An arginine on a loop stands out at the binding site of this bacterial YCII-related domain-containing protein. Nearby, helices flank a stretch of strands made largely of small and hydrophobic residues. The binder is an antibody Fv, numbered sequentially along each chain. All structures and binding outcomes here are computed predictions, with nothing measured at the bench.

Target: MPQYAAIIYASDVDPTRPEAADLMKDYNEFGEGARAVIRGGAALYPTATATTVRVTGGKGGDLVTSDGPYAETKEALTGFYLLECADLDEAVKVAARIPGAWDGAIEVRPVVDFGQ

Starting Fv: VH: QVQLQESGPGLVKPSETLSLTCTVSGGSISTKYVSWGWIRQPPGKGLEWIGSIDYERETSYNPSLKSRVTISVDTSKNQFSLKMNSMTAADTAVYYCARQEPFFSKFNPFGVSLAFAYWGQGTLVTVSS VL: QSALTQPPSVSGAPGQRVAISCTGSSANIGFENGIHWYQQLPRTAPKLLIYGNDERPSGVPDRFSGSQSGTSASLVITGLQPEDEADYFCQSFDLSTRLSVFGTGTKVTVL

This is the structural model for those sequences.
Amino acid sequence: MPQYAAIIYASDVDPTRPEAADLMKDYNEFGEGARAVIRGGAALYPTATATTVRVTGGKGGDLVTSDGPYAETKEALTGFYLLECADLDEAVKVAARIPGAWDGAIEVRPVVDFGQ
Amino acid sequence: QVQLQESGPGLVKPSETLSLTCTVSGGSISTKYVSWGWIRQPPGKGLEWIGSIDYERETSYNPSLKSRVTISVDTSKNQFSLKMNSMTAADTAVYYCARQEPFFSKFNPFGVSLAFAYWGQGTLVTVSS
Amino acid sequence: QSALTQPPSVSGAPGQRVAISCTGSSANIGFENGIHWYQQLPRTAPKLLIYGNDERPSGVPDRFSGSQSGTSASLVITGLQPEDEADYFCQSFDLSTRLSVFGTGTKVTVL
């Protein structure tokens, strides 16, 4: 059965803070309702915790790091799910129930499957 | 490996203030996203959460104890402390310090819950005249 | 009362299965947040045994398992061993208030 990444772009909130409790409740309800198709996922800490890594000069070149996310966008990458669905239509219907779809967007992309 | 050790007096007089310190080793008291908590256990009885302090120095306290409890951090000594006023015989217990960590289900990665992942050995505090 | 209630004791022979319930209101258990379980061996500090209803930390044997249904959570020990004789506590966490609550505790006796 195919797998899809559901990549969440939404408000850059800290999921561990009391202010996020209602939003996290919505994510918990999604997770329980979609448990049969979820194969993995992670919530990410806010973009302020990010470190962006580059190597200049190609393979074996100089390590360069900077604080913050690679892309500074209105809607930040806040997390993802790995979904196992029959097809893209099913994956899109599942992704529409992710709370990040309501105030942001979910990018649904097929996962490469070298065994199929 | 994170280790915690309680220290302080084993005997406290009624109406006096208990002061306990937890020394953290193998890790930093300033570790982001963790909390540091105090839990007590009267002899032969269950566990009671007293309170916690998070990495941003925000405190939370058991509502039944809140009026007489203060938890604080000393980053220079890598320690956090419990102060409990107006001790009575009912406060006789083993006192534990612990590190709370966020745990997430792989099915609900946005469902954070704090659990006490590392514990000190405990120290008995007796309240007696 | 919003306490997490556990049976005071359960017992079993070596090799048997025992189950420990943890019962509260939907507000206290926080089914979306999960229930954690601790083992306390005699004269020792508690140790995290199960988190998030059913997840085992590294190093915890797979004979320990957890589940949740309705307003109740359960810890199950299969293949009961003498070293499992201990007190077991459930615990909840409420993110909005940041309050933690422990269950009343269950003594497991190995016969």

Binder residues are marked VH or VL, and unmarked residues belong to the target. At the start, the loop arginine, Arg17, forms salt bridges with VH Asp54 and VH Glu56, while Arg35 pairs with VL Asp54. CDR-H3 lays VH Pro109 and VH Phe110 against the strands. This design is the first baseline, and a variant replaces the baseline only by ranking better.

VH E56G + F104Y + V112M ranks worse than the start. The substitutions remove a CDR-H2 carboxylate that pairs with Arg17 and enlarge two CDR-H3 side chains near Thr16. The variant cannot be placed on the target reliably, so its contacts are unknown and no single substitution can be blamed.

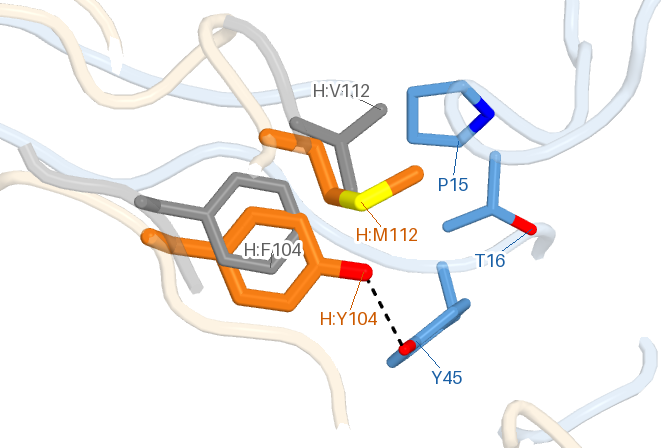
VH V112M and VH F104Y are shown near Pro15, Thr16 and Tyr45, with old side chains in gray, new ones in orange and target residues in blue. In every panel, a dashed line is a polar contact in that particular model; some don't hold up in repeat predictions, and the text doesn't count them.

VH P109S + VL L95I + VL S96G is predicted to be damaging. In the baseline, VH Pro109 rests on Gly41, Ala42 and Tyr81, VL Leu95 lies against Thr16, Arg17 and Ala21, and VL Ser96 grazes Pro18 and Ala21. Losing the rigid proline ring may loosen CDR-H3, but the variant's modelled position is too uncertain to confirm this.

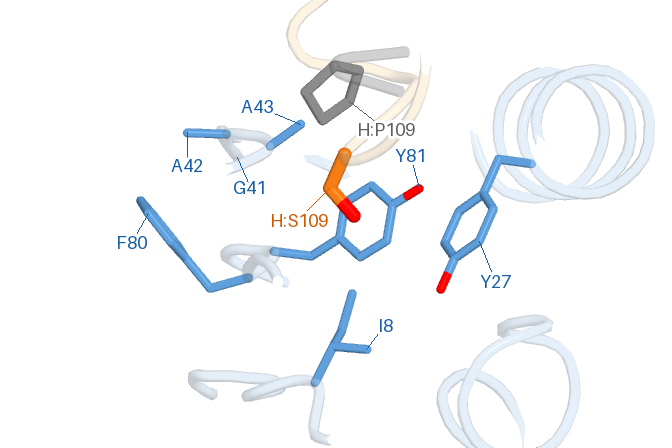
VH P109S is shown beside Gly41, Ala42, Ala43 and Tyr81.

VH F110V + VL R98T ranks worse. VH Phe110 fills a largely hydrophobic patch that includes Ile8, Met24, Tyr27, Ala43 and Tyr81, while VL Arg98 hydrogen-bonds to the Thr16 backbone. Valine may be too short for that patch, although the substitutions come together and yield no trustworthy complex.

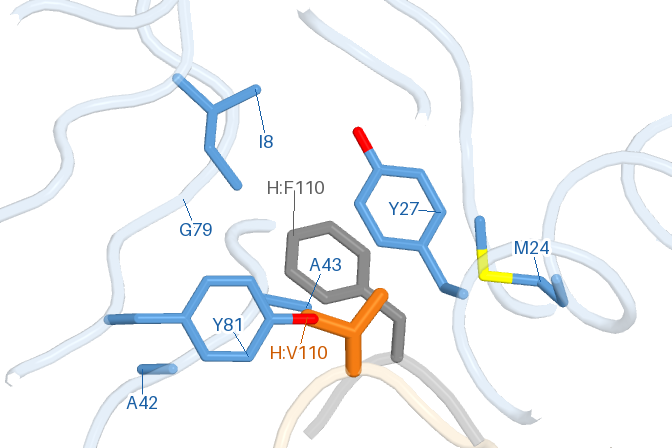
VH F110V is shown among Ile8, Met24, Tyr27, Ala43 and Tyr81.

VH G111V + VL F31L is predicted to be advantageous and becomes the baseline. VH Gly111 offers Asn28 a backbone hydrogen bond, whereas valine packs against that residue. VL residue 31 has no lasting target contact in either form. Elsewhere, hydrogen bonds form from VH Tyr55 to Asp14 and from VH Asn108 to Asn28, while VL Asn33 releases Asn28 and VH Phe110 leaves Met24. The valine is the likelier contributor, though this pair does not isolate it.

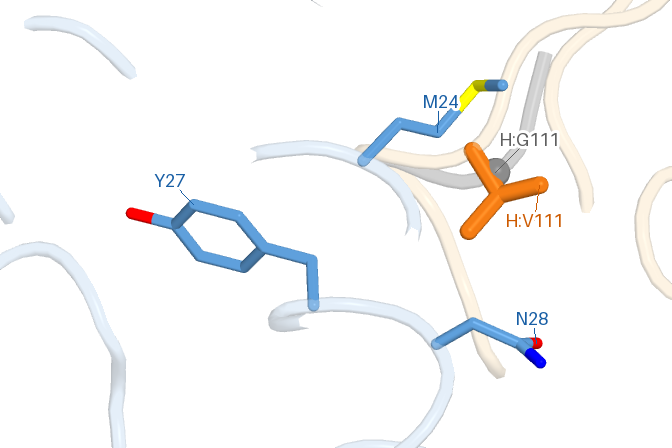
VH G111V is shown with Met24, Tyr27 and Asn28.

VH F103L ranks far better and is carried forward. Neither side chain holds a steady contact with the target, so the effect appears indirect. VH Asn108 gives up Asn28, Gly31 and Glu32 for hydrogen bonds to Tyr81 and the Tyr27 backbone, and VH Tyr55 settles against Arg17. The smaller leucine may let CDR-H3 adopt a shape that fits the site more closely.

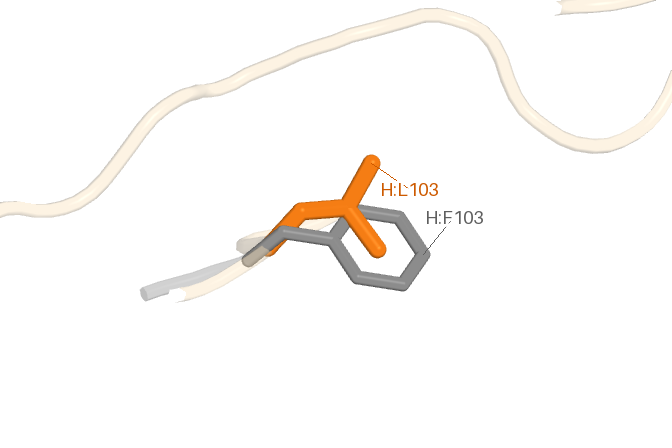
VH F103L is shown with no target residue near enough to draw.

VH V111S is predicted to be strongly damaging. Serine only brushes Asn28, where valine packs, and VH Asn108 loses its hydrogen bonds to Tyr27 and Tyr81. As a lone substitution, this suggests that the branched, nonpolar valine helps seat the loop in a way that a small polar residue cannot.

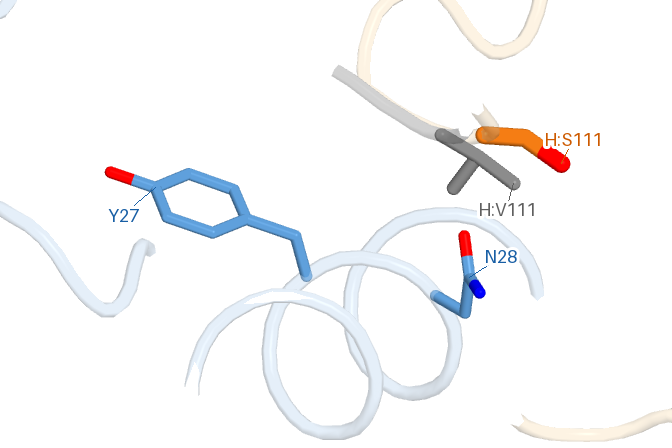
VH V111S is shown next to Tyr27 and Asn28.

With VH F104L, the design ranks far worse. The phenylalanine lies against Tyr45, but leucine keeps no stable hold on the target, and VH Tyr33 also comes away from Asp14, Pro46 and Thr49. The aromatic ring probably supports this whole edge of the interface. The same exchange thus has opposite predicted effects at adjacent positions.

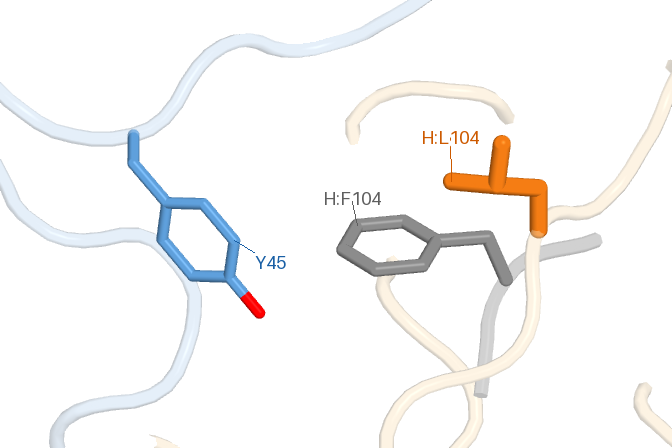
VH F104L is shown beside Tyr45.

VL S96P is predicted to be tolerated, leaving the baseline in place. Serine at this CDR-L3 position skims Pro18 and Ala21. Proline sits more closely on Ala21, but VL Glu32 loses its contact with Met24, so the gain and loss may cancel.

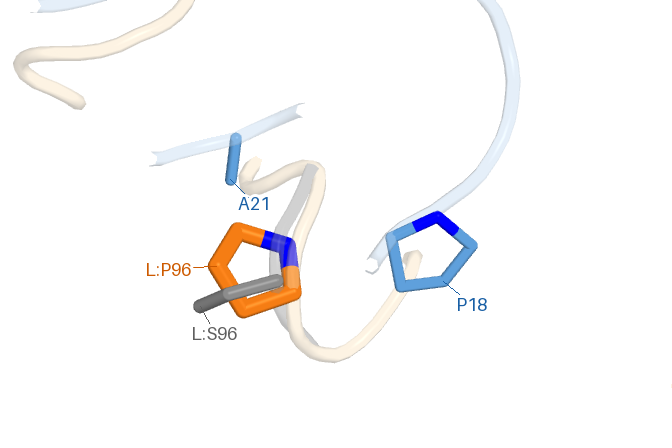
VL S96P is shown with Pro18 and Ala21.

VH Y33G + F110M + F116Y ranks better, and all three substitutions enter the baseline. Glycine gives up the tyrosine's broad packing around Tyr45, while neighbouring VH Lys32 in CDR-H1 gains a backbone hydrogen bond to Tyr45 and contact with Thr49. Methionine, long and flexible, keeps the phenylalanine's contacts with Ile8, Tyr27, Ala43, Gly79 and Tyr81, though not with Thr78 or Phe80. VH residue 116 makes no steady contact before or after. Either loop may fit better, and the credit cannot be divided.

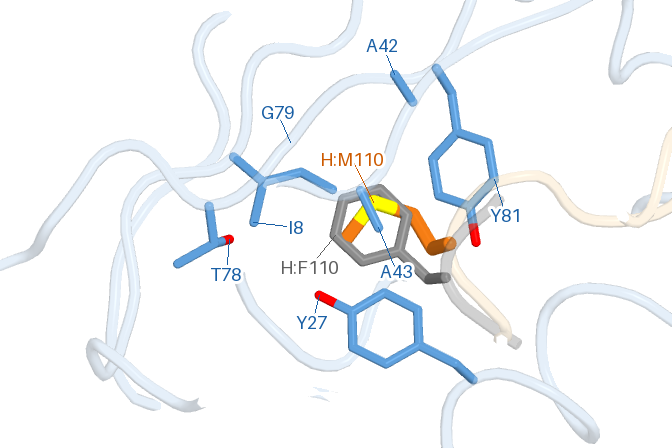
VH F110M is shown among Ile8, Tyr27, Ala43, Gly79 and Tyr81.

VH K32R + D54Y + V112Q is predicted to be damaging. The arginine still lies on Tyr45 and Thr49 but lacks the lysine's backbone hydrogen bond. The tyrosine trades a salt bridge with Arg17 for a hydrogen bond to Thr16, and the glutamine loses the valine's faint contact with Pro15 and Thr16. VH Tyr55 and VH Glu56 also stop packing on Arg17. Disruption around that arginine is a plausible cause, even though VH Glu58 picks up a salt bridge to it.

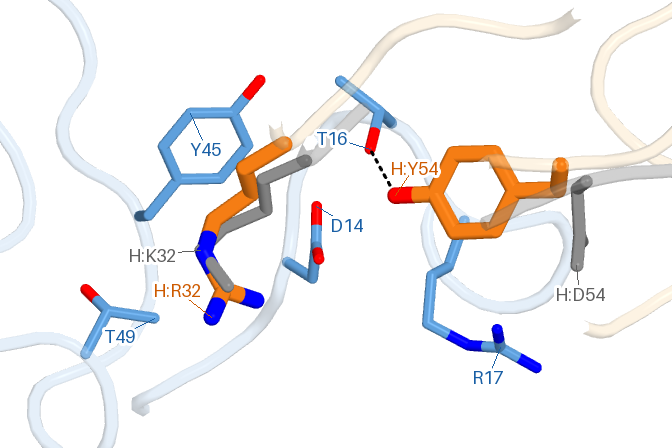
VH K32R and VH D54Y are shown with Thr16, Arg17, Tyr45 and Thr49.

VH K32E + P102F + F107M ranks far worse. Glutamate scarcely reaches Tyr45 and Thr49, where the lysine is well seated. VH residue 102 remains marginal near Tyr45, and VH Met107 lies on Arg35 as the phenylalanine does. Losing the lysine's contacts is the most visible explanation, although removing a CDR-H3 proline could also alter that loop.

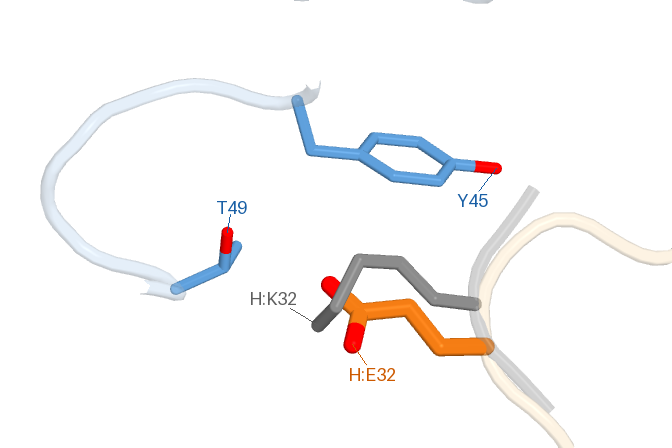
VH K32E is shown near Tyr45 and Thr49.

For VL L95M + R98W, the ranking is about unchanged, and the baseline stays. Methionine keeps the leucine's contacts with Arg17 and Ala21 and exchanges Pro18 for Thr16 and Met24. Tryptophan removes a positive charge near Arg17 and rests on both Arg17 and Pro18. Extra bulk in CDR-L3 brings no evident predicted benefit.

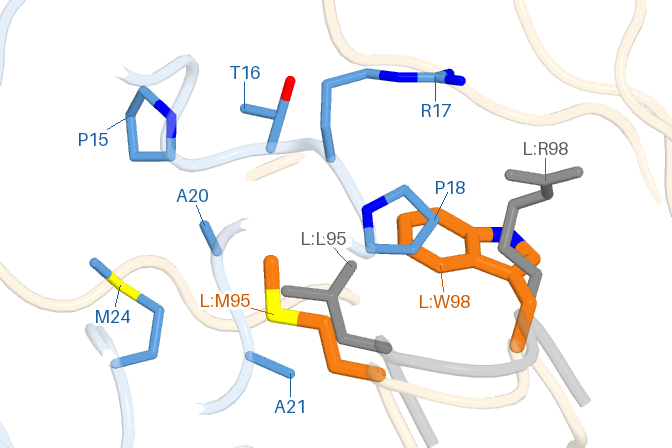
VL L95M and VL R98W are shown with Thr16, Arg17, Pro18, Ala21 and Met24.

VL R98T alone is predicted to be tolerated and is not adopted. Threonine keeps the contact with Pro18 without placing a like charge beside Arg17, so that repulsion seems to cost little. This points toward VH F110V as the harmful member of the earlier pair, although the baseline has since changed.

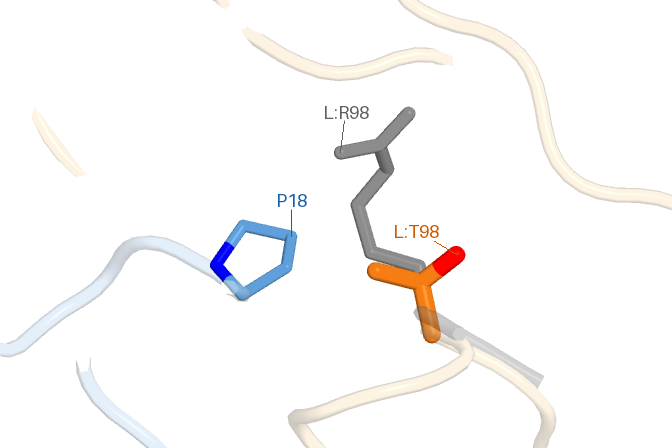
VL R98T is shown beside Pro18.

VH G33F + F107N ranks about level with the baseline, which is retained. Unlike glycine, the phenylalanine packs against Asp14, Tyr45, Pro46 and Thr49, but VH Lys32 loses its backbone hydrogen bond and its Thr49 contact. These may be alternative ways of covering one surface. VH Asn107 still lies against Arg35 and adds a hydrogen bond to it.

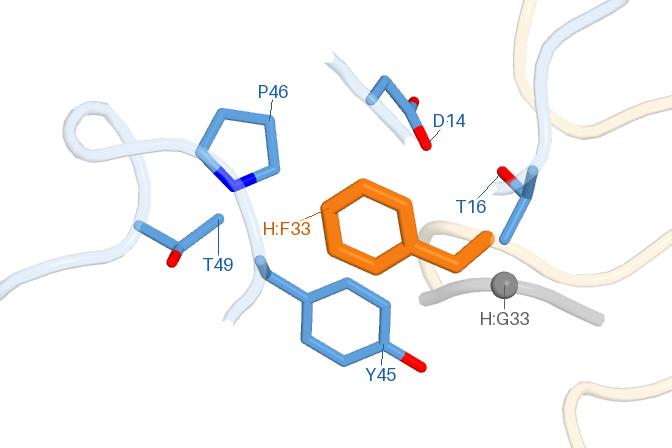
VH G33F is shown with Asp14, Tyr45, Pro46 and Thr49.

VH F107Y + VL D54E is predicted to be neutral and is not carried forward. Tyrosine preserves the aromatic packing on Arg35, and glutamate preserves the CDR-L2 salt bridge to it, which probably explains why little changes.

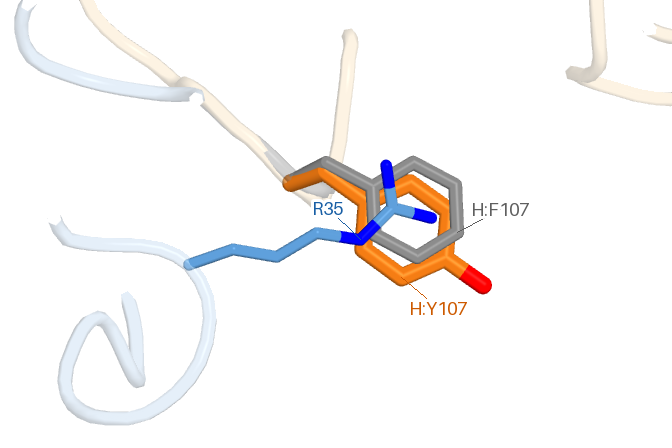
VH F107Y is shown next to Arg35.

The best design overall carries VH Y33G + F103L + F110M + G111V + F116Y together with VL F31L. It ranks far better than the start, and its interface is predicted with confidence.

Final Fv: VH: QVQLQESGPGLVKPSETLSLTCTVSGGSISTKGVSWGWIRQPPGKGLEWIGSIDYERETSYNPSLKSRVTISVDTSKNQFSLKMNSMTAADTAVYYCARQEPLFSKFNPMVVSLAYAYWGQGTLVTVSS VL: QSALTQPPSVSGAPGQRVAISCTGSSANIGLENGIHWYQQLPRTAPKLLIYGNDERPSGVPDRFSGSQSGTSASLVITGLQPEDEADYFCQSFDLSTRLSVFGTGTKVTVL

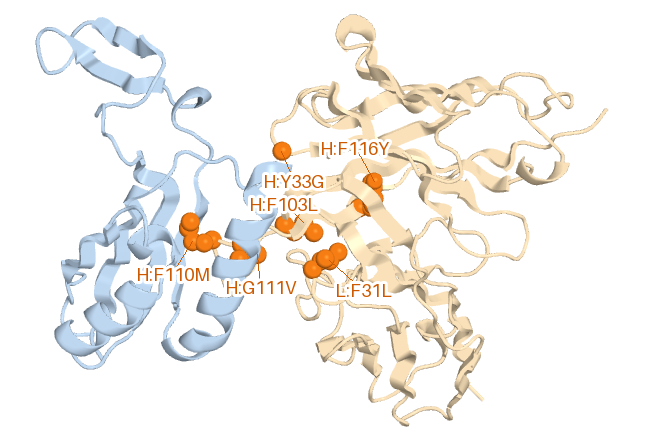
The final complex is shown with the target in pale blue, the binder in pale orange and side chains that differ from the start as orange spheres.

Against this target, the predictions favor a nonpolar CDR-H3 tip, with VH Pro109 on the strands, a long hydrophobic side chain at VH 110 reaching Ile8 and Tyr81, and valine at VH 111 against Tyr27 and Asn28. VH Asn108 supplies hydrogen bonds alongside. Single substitutions give the firmest preferences: leucine over phenylalanine at VH 103, phenylalanine over leucine at VH 104, and valine over serine at VH 111.

Around that core, the favored design keeps VH Lys32 on Tyr45 and Thr49, an acid at VH 54 for Arg17, and an acid at VL 54 for Arg35. VH 33, VH 107 and VL 95, 96 and 98 accept some variety. On the weaker evidence of combined substitutions, the predictions favor avoiding an acid at VH 32, a bulky neutral residue at VH 54, serine at VH 109 and a short side chain at VH 110.